Side chains at the interface of a minibinder and ribosomal protein uL5

The target is large ribosomal subunit protein uL5 from the Microgenomates group: MIDSNLKTRFETVYRANLLKELGLKNIFAAPKLIKIILNVGIPKTDSSAKDVETIKAELAALTGLTPKVGGAKQSIAGFKIRAGDPVGVSVTLRGIKMFDFLDKLCRIVLPQVKDFRGVKNTAFDGHGNYTLGLSEQIIFPEIDYAKTEKIHGLEIVIVTSSRSDEHARALLKILGLPFAKVE

The starting design is a minibinder of 94 residues: SKKEIREKEKLLAQQEALLKEMKKQIKKLAKKDPALAKKHEKLRKHYKQIVKKSKERIEKEKKGEPPGIMLSVKLLKKLREYLINSIEYIKEQQ

Co-folded model of the target and the binder:
């Protein structure tokens, strides 16, 4: 049990503790993780086919899944973006891969951030979903430094079953996400 | 350039010292949290291999042999930063 994966620890221990903390009686009312979405935006200046393939390879290495390239649905004149131009690369994590990624993020990756004081308490969307930005993809050990020509950011969206930011925060905290202390 | 090679050698020497310090702190952490220590030992070994390969490539370059892909000074500085921050975190978990 102690060396079990995060998903097992949530299901056998943390969920019960979370119910008690939130004053909930029904185990099915407990907030849970639904999915984690990784996204990399593609600025106009970095939209070469080679750059897109590099980003796809990086996300595939991080997740073990094939990322999707999102295209613009229509032209956006102020940004010089044409319909069909790549605007983002994303991958969705569910199940055990989702939990394993979150555990790595919380216990390995985030500790490498300079002067890390915790993640923002205010990055919830009002509907129990949390967004975390990392400025450097190379902070993940799966990224091959030798093949990396550009350092770029990575957006991590954590989707929960909760409609309450309060309950979603409690869920993420018990799963190990280190929130900044409010002083 | 010769200046860039000297800078890379200085960074790699610093990183080797940091990897030794990281190993010491992981041993201390293992007394309190062996599962977390195991995760950070895997990370340390990963960075150790990067440093080893970078040194081998510099030595090939100095001998006039094809060095392969060499990490930039920018990336080596990032690796040093991550090592420093990881050591600080590991100390805080003790």
């Amino acid at each position: 049990m102690i060396d079990s994966n995060l998903k097992t620890r949530f299901e056998t221990v943390y969920r019960a503790n979370l119910l008690k903390e939130l004053g909930l009686k029904n185990i099915f009312a407990a907030p849970k993780l639904i999915k984690i979405i990784l996204n990399v935006g593609i600025p106009k200046t970095d939209s070469s086919a080679k750059d897109v393939e590099t980003i796809k390879a990086e996300l595939a290495a991080l997740t073990g899944l094939t990322p999707k390239v999102g295209g613009a649905k229509q032209s956006i004149a102020g940004f010089k973006i044409r319909a069909g131009d790549p605007v983002g690369v994303s991958v969705t994590l569910r199940g055990i891969k989702m939990f394993d990624f979150l555990d790595k993020l919380c216990r390995i990756v985030l500790p490498q951030v300079k002067d890390f004081r915790g993640v923002k308490n205010t990055a919830f969307d009002g509907h129990g979903n949390y967004t975390l930005g990392l400025s450097e993809q190379i902070i993940f050990p799966e990224i091959d430094y030798a093949k990396t020509e550009k350092i770029h950011g990575l957006e991590i969206v954590i989707v929960t079953s909760s409609r309450s930011d309060e309950h979603a925060r409690a869920l993420l905290k018990i799963l190990g996400l280190p929130f900044a202390k409010v002083e | 350039s010769k200046k860039e090679i000297r800078e890379k050698e200085k960074l790699l020497a610093q990183q080797e010292a940091l990897l030794k310090e990281m190993k010491k702190q992981i041993k201390k952490l293992a007394k309190k949290d062996p599962a977390l220590a195991k995760k950070h030992e895997k990370l340390r070994k990963h960075y150790k291999q990067i440093v080893k390969k970078s040194k081998e490539r510099i030595e090939k370059e100095k001998k006039g042999e094809p060095p392969g892909i060499m990490l930039s000074v920018k990336l080596l500085k990032k690796l040093r930063e991550y090592l420093i921050n990881s050591i600080e975190y590991i100390k805080e978990q003790q």

The site on uL5 has two main parts. A largely helical stretch offers the charged Asp103, Arg107 and Lys114, the hydrophobic Ile108 and Pro111, and the polar Gln112. A second stretch, from Glu136 to Ile151, mixes helix and loop and includes Ile138, Ile139, Pro141 and Tyr145. The binder meets them mainly with its second and third helices and the loop between them.

All structures here are computed, and every effect on binding is a prediction drawn from the modelled interface, with nothing measured. Each mutant is compared with the parent, meaning the best design so far.

We begin with histidine 40 to glutamine, in the binder's second helix. Of parent and mutant, the better predicted binder is the parent. His40 hydrogen bonds to the backbone of target Arg107 and rests against Ile108. Glutamine does both as well, so the contacts alone don't explain the difference.

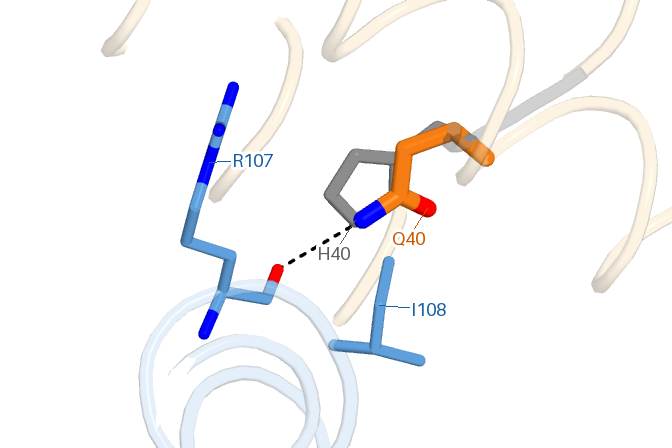
Histidine 40 to glutamine, with the old side chain in gray, the new one in orange, and target Arg107 and Ile108 in blue. Dashes in these pictures mark polar contacts in a single prediction; some don't hold up in repeat predictions, and the text doesn't count them.

Our model suggests that leucine 36 to tyrosine, a turn earlier in that helix, greatly hinders recognition of the target. Leu36 lies against target Arg107, whose side chain has a hydrocarbon stem beneath its charged tip. With tyrosine, the model cannot place the binder reliably. The larger, stiffer ring may be a poor match for a spot that leucine fits.

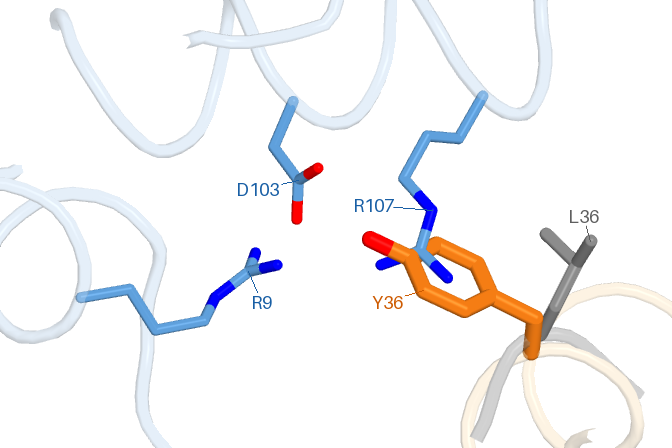
Leucine 36 to tyrosine, overlaid on the parent's pose, with target Arg9, Asp103 and Arg107.

Next is tyrosine 89 to arginine, in the third helix; relative to the parent, predicted binding deteriorates sharply. Tyr89 sits against target Pro111, a familiar pairing of aromatic ring and proline. The mutant has no well-defined position on the target. Arginine gives up the ring and could bring a positive charge near target Arg107, and either might contribute.

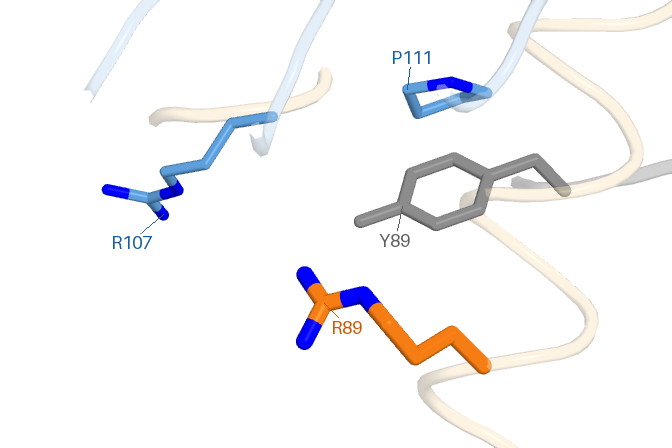
Tyrosine 89 to arginine, overlaid on the parent's pose, with target Arg107 and Pro111.

The tyrosine 82 to glutamate mutant is predicted to bind far worse. From the third helix, Tyr82 spans both parts of the site, touching target Gln112, Ile138 and Ile139 and hydrogen bonding to Glu136. No convincing complex emerges with glutamate, which probably leaves the isoleucines poorly covered and sets one negative charge against another.

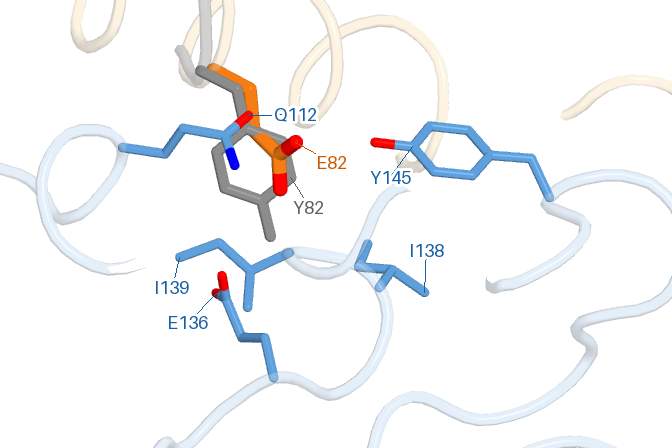
Tyrosine 82 to glutamate, overlaid on the parent's pose, with target Gln112, Glu136, Ile138 and Ile139.

Consider serine 86 to aspartate, also in the third helix. It badly hurts predicted binding. Ser86 only grazes target Pro111 and Gln112, yet with aspartate the binder's placement becomes uncertain. A lightly touching residue can still face a tight space, and this one may have little tolerance for added bulk or charge.

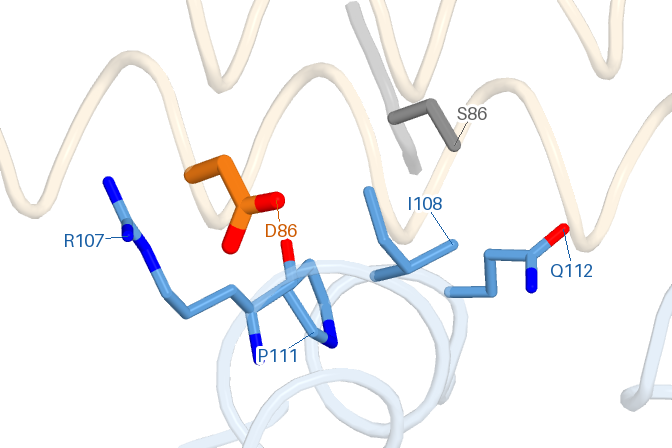
Serine 86 to aspartate, overlaid on the parent's pose, with target Arg107, Ile108, Pro111 and Gln112.

For the neighboring mutation, asparagine 85 to isoleucine, the modelled interface binds far worse. Asn85 leans on target Gln112 and hydrogen bonds to its backbone. An isoleucine side chain cannot form that bond, which may be why the model finds no dependable way to dock the mutant.

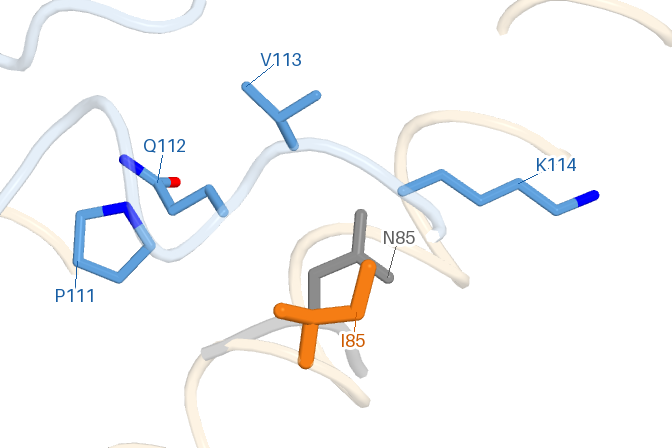
Asparagine 85 to isoleucine, with target Pro111, Gln112, Val113 and Lys114.

Between the parent and the leucine 36 to alanine mutant, the parent is by far the better predicted binder. Alanine's lone methyl group probably cannot replace leucine's contact with target Arg107, and the mutant's pose is unresolved. With both a larger and a smaller residue faring badly, the position appears to need a particular size and shape.

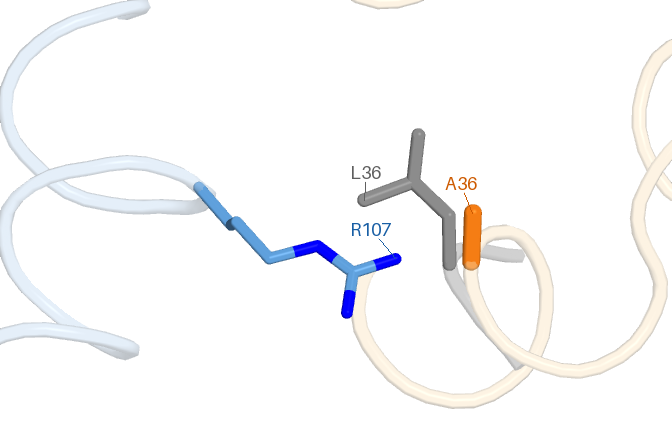
Leucine 36 to alanine, overlaid on the parent's pose, with target Arg107.

The model suggests that glutamate 81 to glutamine, in the third helix, enhances recognition of the target. Glu81 hardly reaches target Lys114, whereas Gln81 settles against it. Elsewhere, binder Leu75 loses its contact with target Tyr145. Removing a negative charge near a lysine might seem costly, but the glutamate makes no salt bridge to it, and a neutral amide may be easier to tuck into the interface. This mutant becomes the parent.

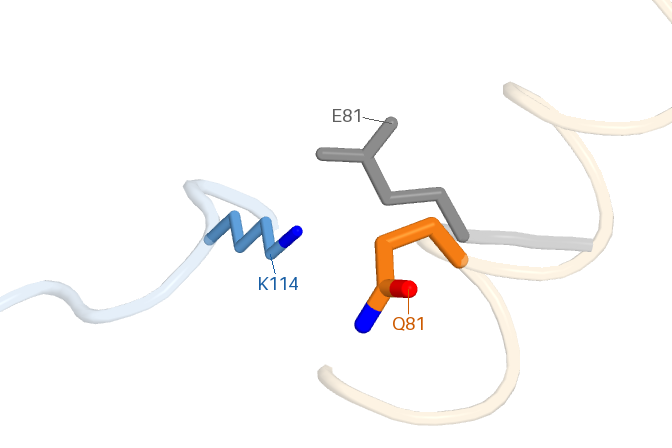
Glutamate 81 to glutamine, with target Lys114.

With isoleucine 69 to tyrosine, in the loop before the third helix, predicted binding deteriorates relative to the new parent. Both side chains touch target Ala146. The ring adds bulk without finding another partner, though the contacts offer no clear reason for the decline.

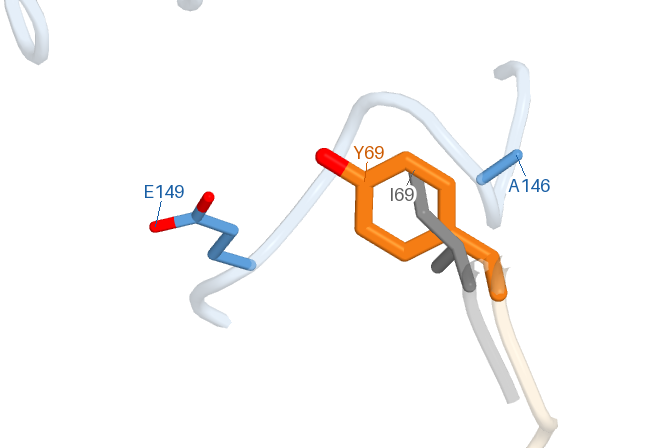
Isoleucine 69 to tyrosine, with target Ala146 and Glu149.

The histidine 46 to methionine mutant is expected to bind much worse. His46, in the second helix, presses against target Pro141 and hydrogen bonds to its backbone. With methionine, the model is unsure where the binder belongs. A flexible, largely nonpolar chain seems a poor substitute for a ring that can both pack and hydrogen bond.

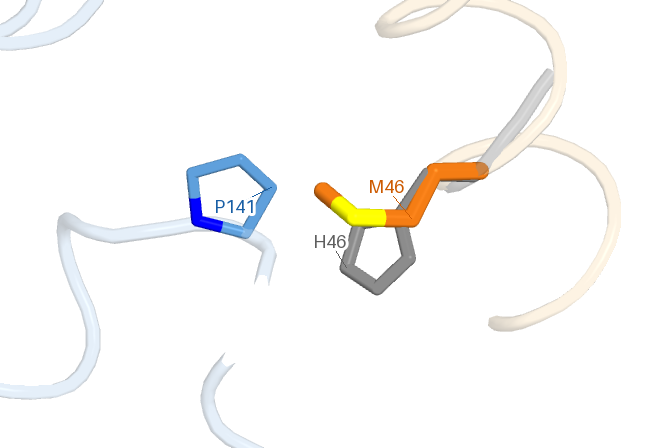
Histidine 46 to methionine, overlaid on the parent's pose, with target Pro141.

Now take tyrosine 82 to threonine. It severely hurts predicted binding and leaves no trustworthy pose. Threonine keeps a hydroxyl, but is probably too short to reach target Glu136 or cover Gln112, Ile138 and Ile139. Since neutral threonine and charged glutamate both do badly, losing the tyrosine itself looks like the common cause.

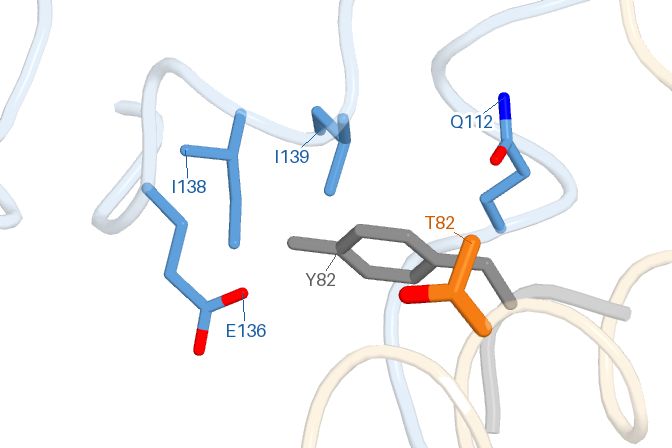
Tyrosine 82 to threonine, with target Gln112, Glu136, Ile138 and Ile139.

For arginine 57 to methionine, late in the second helix, the computed interface binds far worse. Arg57 just brushes target Ala146, and methionine makes no consistent contact with the target. So small a change in contacts doesn't account for so large an effect.

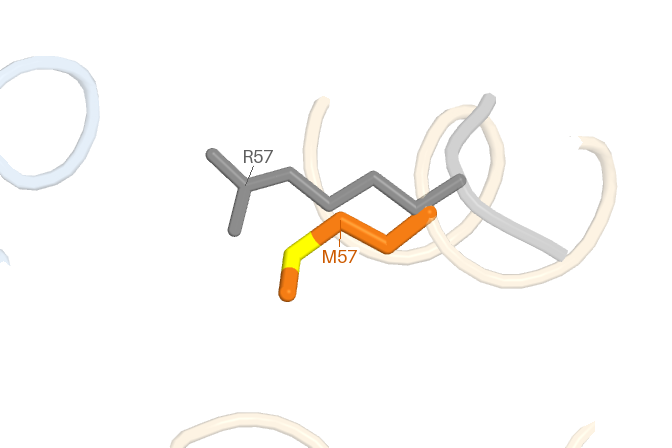
Arginine 57 to methionine, with the parent overlaid on the mutant's pose and no target residue near enough to draw.

Set serine 86 to glutamate beside the parent, and the prediction strongly favors the parent. Serine's light touch on target Pro111 and Gln112 gives way to a complex the model cannot pin down. Glutamate is longer than aspartate and meets the same fate. Both add size and negative charge, so we cannot tell which matters more.

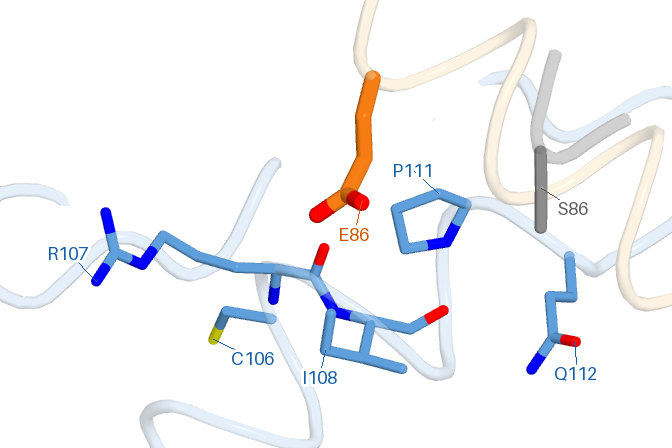
Serine 86 to glutamate, overlaid on the parent's pose, with target Cys106, Arg107, Ile108, Pro111 and Gln112.

Our model indicates that leucine 36 to lysine greatly hinders recognition. Lysine would put a positive charge beside leucine's partner, target Arg107, and the mutant has no reliable placement. Repulsion may contribute, but the tyrosine and alanine results suggest a broader need for leucine's branched, nonpolar shape.

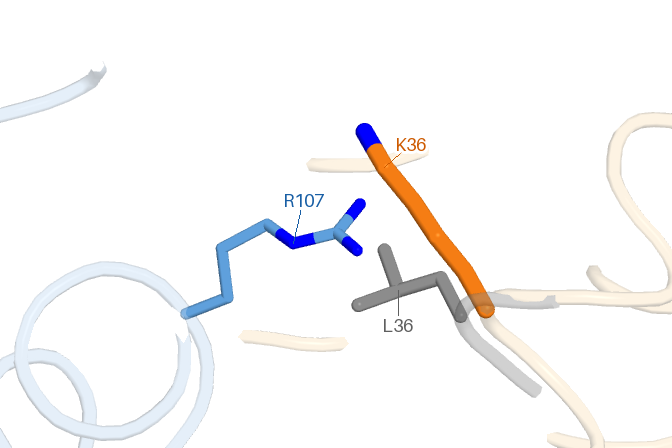
Leucine 36 to lysine, overlaid on the parent's pose, with target Arg107.

Next comes asparagine 85 to leucine; against the parent, predicted binding falls steeply. Leucine still touches target Gln112 but loses the hydrogen bond to its backbone, and the binder shifts. Binder Leu43 gains contact with target Gln112, binder His46 trades its bond to the target backbone at Pro141 for bonds at Ile138 and Phe140, and binder Ile69 leaves target Ala146. Leucine and isoleucine both lack asparagine's amide, which points to its hydrogen bond as the likely need.

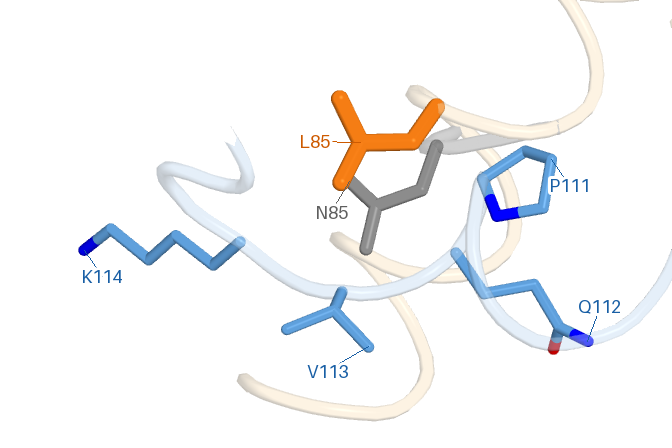
Asparagine 85 to leucine, with target Pro111, Gln112, Val113 and Lys114.

The leucine 79 to isoleucine mutant is predicted to bind far better. In the third helix, Leu79 only skims target Tyr145, while Ile79 nestles against target Ile138. The binder shifts, so that its Leu43 meets target Gln112, its His46 gains hydrogen bonds to the target backbone at Ile138 and Phe140, and its Ile69 leaves target Ala146.

These same changes also accompany asparagine 85 to leucine, so they are no guarantee of a better prediction. Isoleucine branches closer to the backbone than leucine, and may give a closer hydrophobic fit while binder Asn85 keeps its bond. This mutant, which also carries Gln81, becomes the parent.

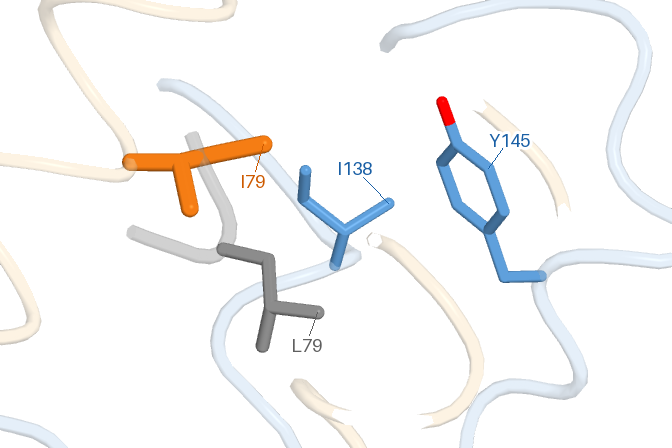
Leucine 79 to isoleucine, with target Ile138 and Tyr145.

Let's turn to lysine 39 to asparagine, in the second helix. It leaves predicted binding about the same, and the parent stays. Lys39 forms a salt bridge with target Asp103, but also sits near the like charge of target Arg107. Asparagine drops both interactions and keeps the contact with target Ile108, so the lost attraction and the relieved repulsion may roughly cancel.

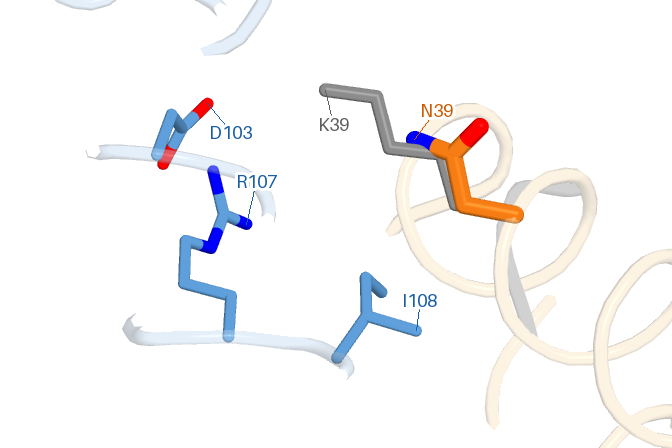
Lysine 39 to asparagine, with target Asp103, Arg107 and Ile108.

For histidine 46 to leucine, the modelled interface binds much worse. In this parent, His46 hydrogen bonds to the target backbone at Ile138, Phe140 and Ile143, and lies against Phe140, Pro141 and Ile143. Leucine keeps only the Pro141 contact. Target Tyr145 loses binder Lys53 and Arg57 while gaining Leu75 and Ile79, binder Leu43 leaves target Gln112, and binder Gln81 regains target Lys114. As with methionine, nonpolar packing seems unable to replace histidine's hydrogen bonds.

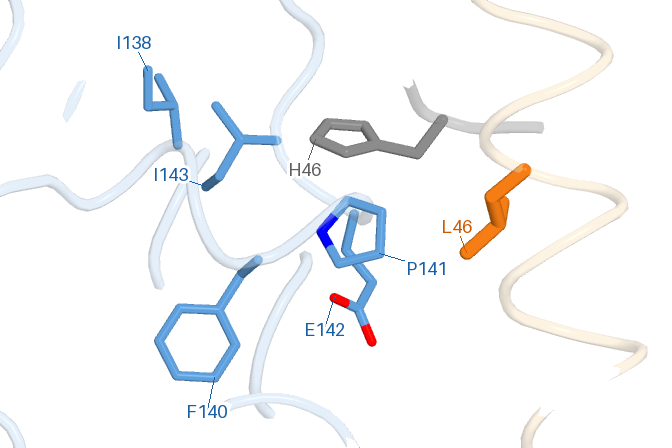
Histidine 46 to leucine, with target Ile138, Phe140, Pro141, Glu142 and Ile143.

The best design of the series combines glutamate 81 to glutamine with leucine 79 to isoleucine, and is predicted to bind far better than the start, with a confidently modelled interface. Its sequence is: SKKEIREKEKLLAQQEALLKEMKKQIKKLAKKDPALAKKHEKLRKHYKQIVKKSKERIEKEKKGEPPGIMLSVKLLKKIRQYLINSIEYIKEQQ

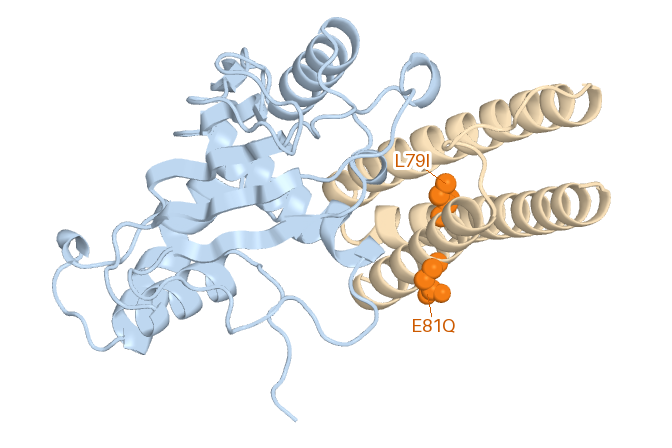
The final complex, with the target in pale blue, the binder in pale orange, and the side chains that differ from the start as orange spheres.

So what does uL5 want from a binder? Along the target's helical stretch, the predictions favor a binder with leucine at 36 against Arg107, histidine at 40 bonding to that arginine's backbone, asparagine at 85 bonding to the backbone of Gln112, and tyrosine at 89 over Pro111. Small, neutral serine is preferred at binder position 86, while 39 accepts lysine or asparagine. Glutamine is favored over glutamate at 81, although its packing against target Lys114 does not persist in the final model.

Across the rest of the site, the predictions favor binder His46 for its bonds to the target backbone, binder Ile79 against target Ile138, and binder Tyr82 to link target Gln112, Glu136 and Ile139. They also favor keeping binder Arg57, which in the final model hydrogen bonds to target Tyr145, a ring further enclosed by binder Ile50, Lys53 and Met70.

The changes to avoid in the binder, by these predictions, are nonpolar replacements at 46, 57 and 85, acidic residues at 86, loss of the rings at 82 and 89, tyrosine at 69, and a bulkier, smaller or positively charged residue at 36. They favor closely fitted hydrophobic side chains, together with polar ones that reach the target's backbone.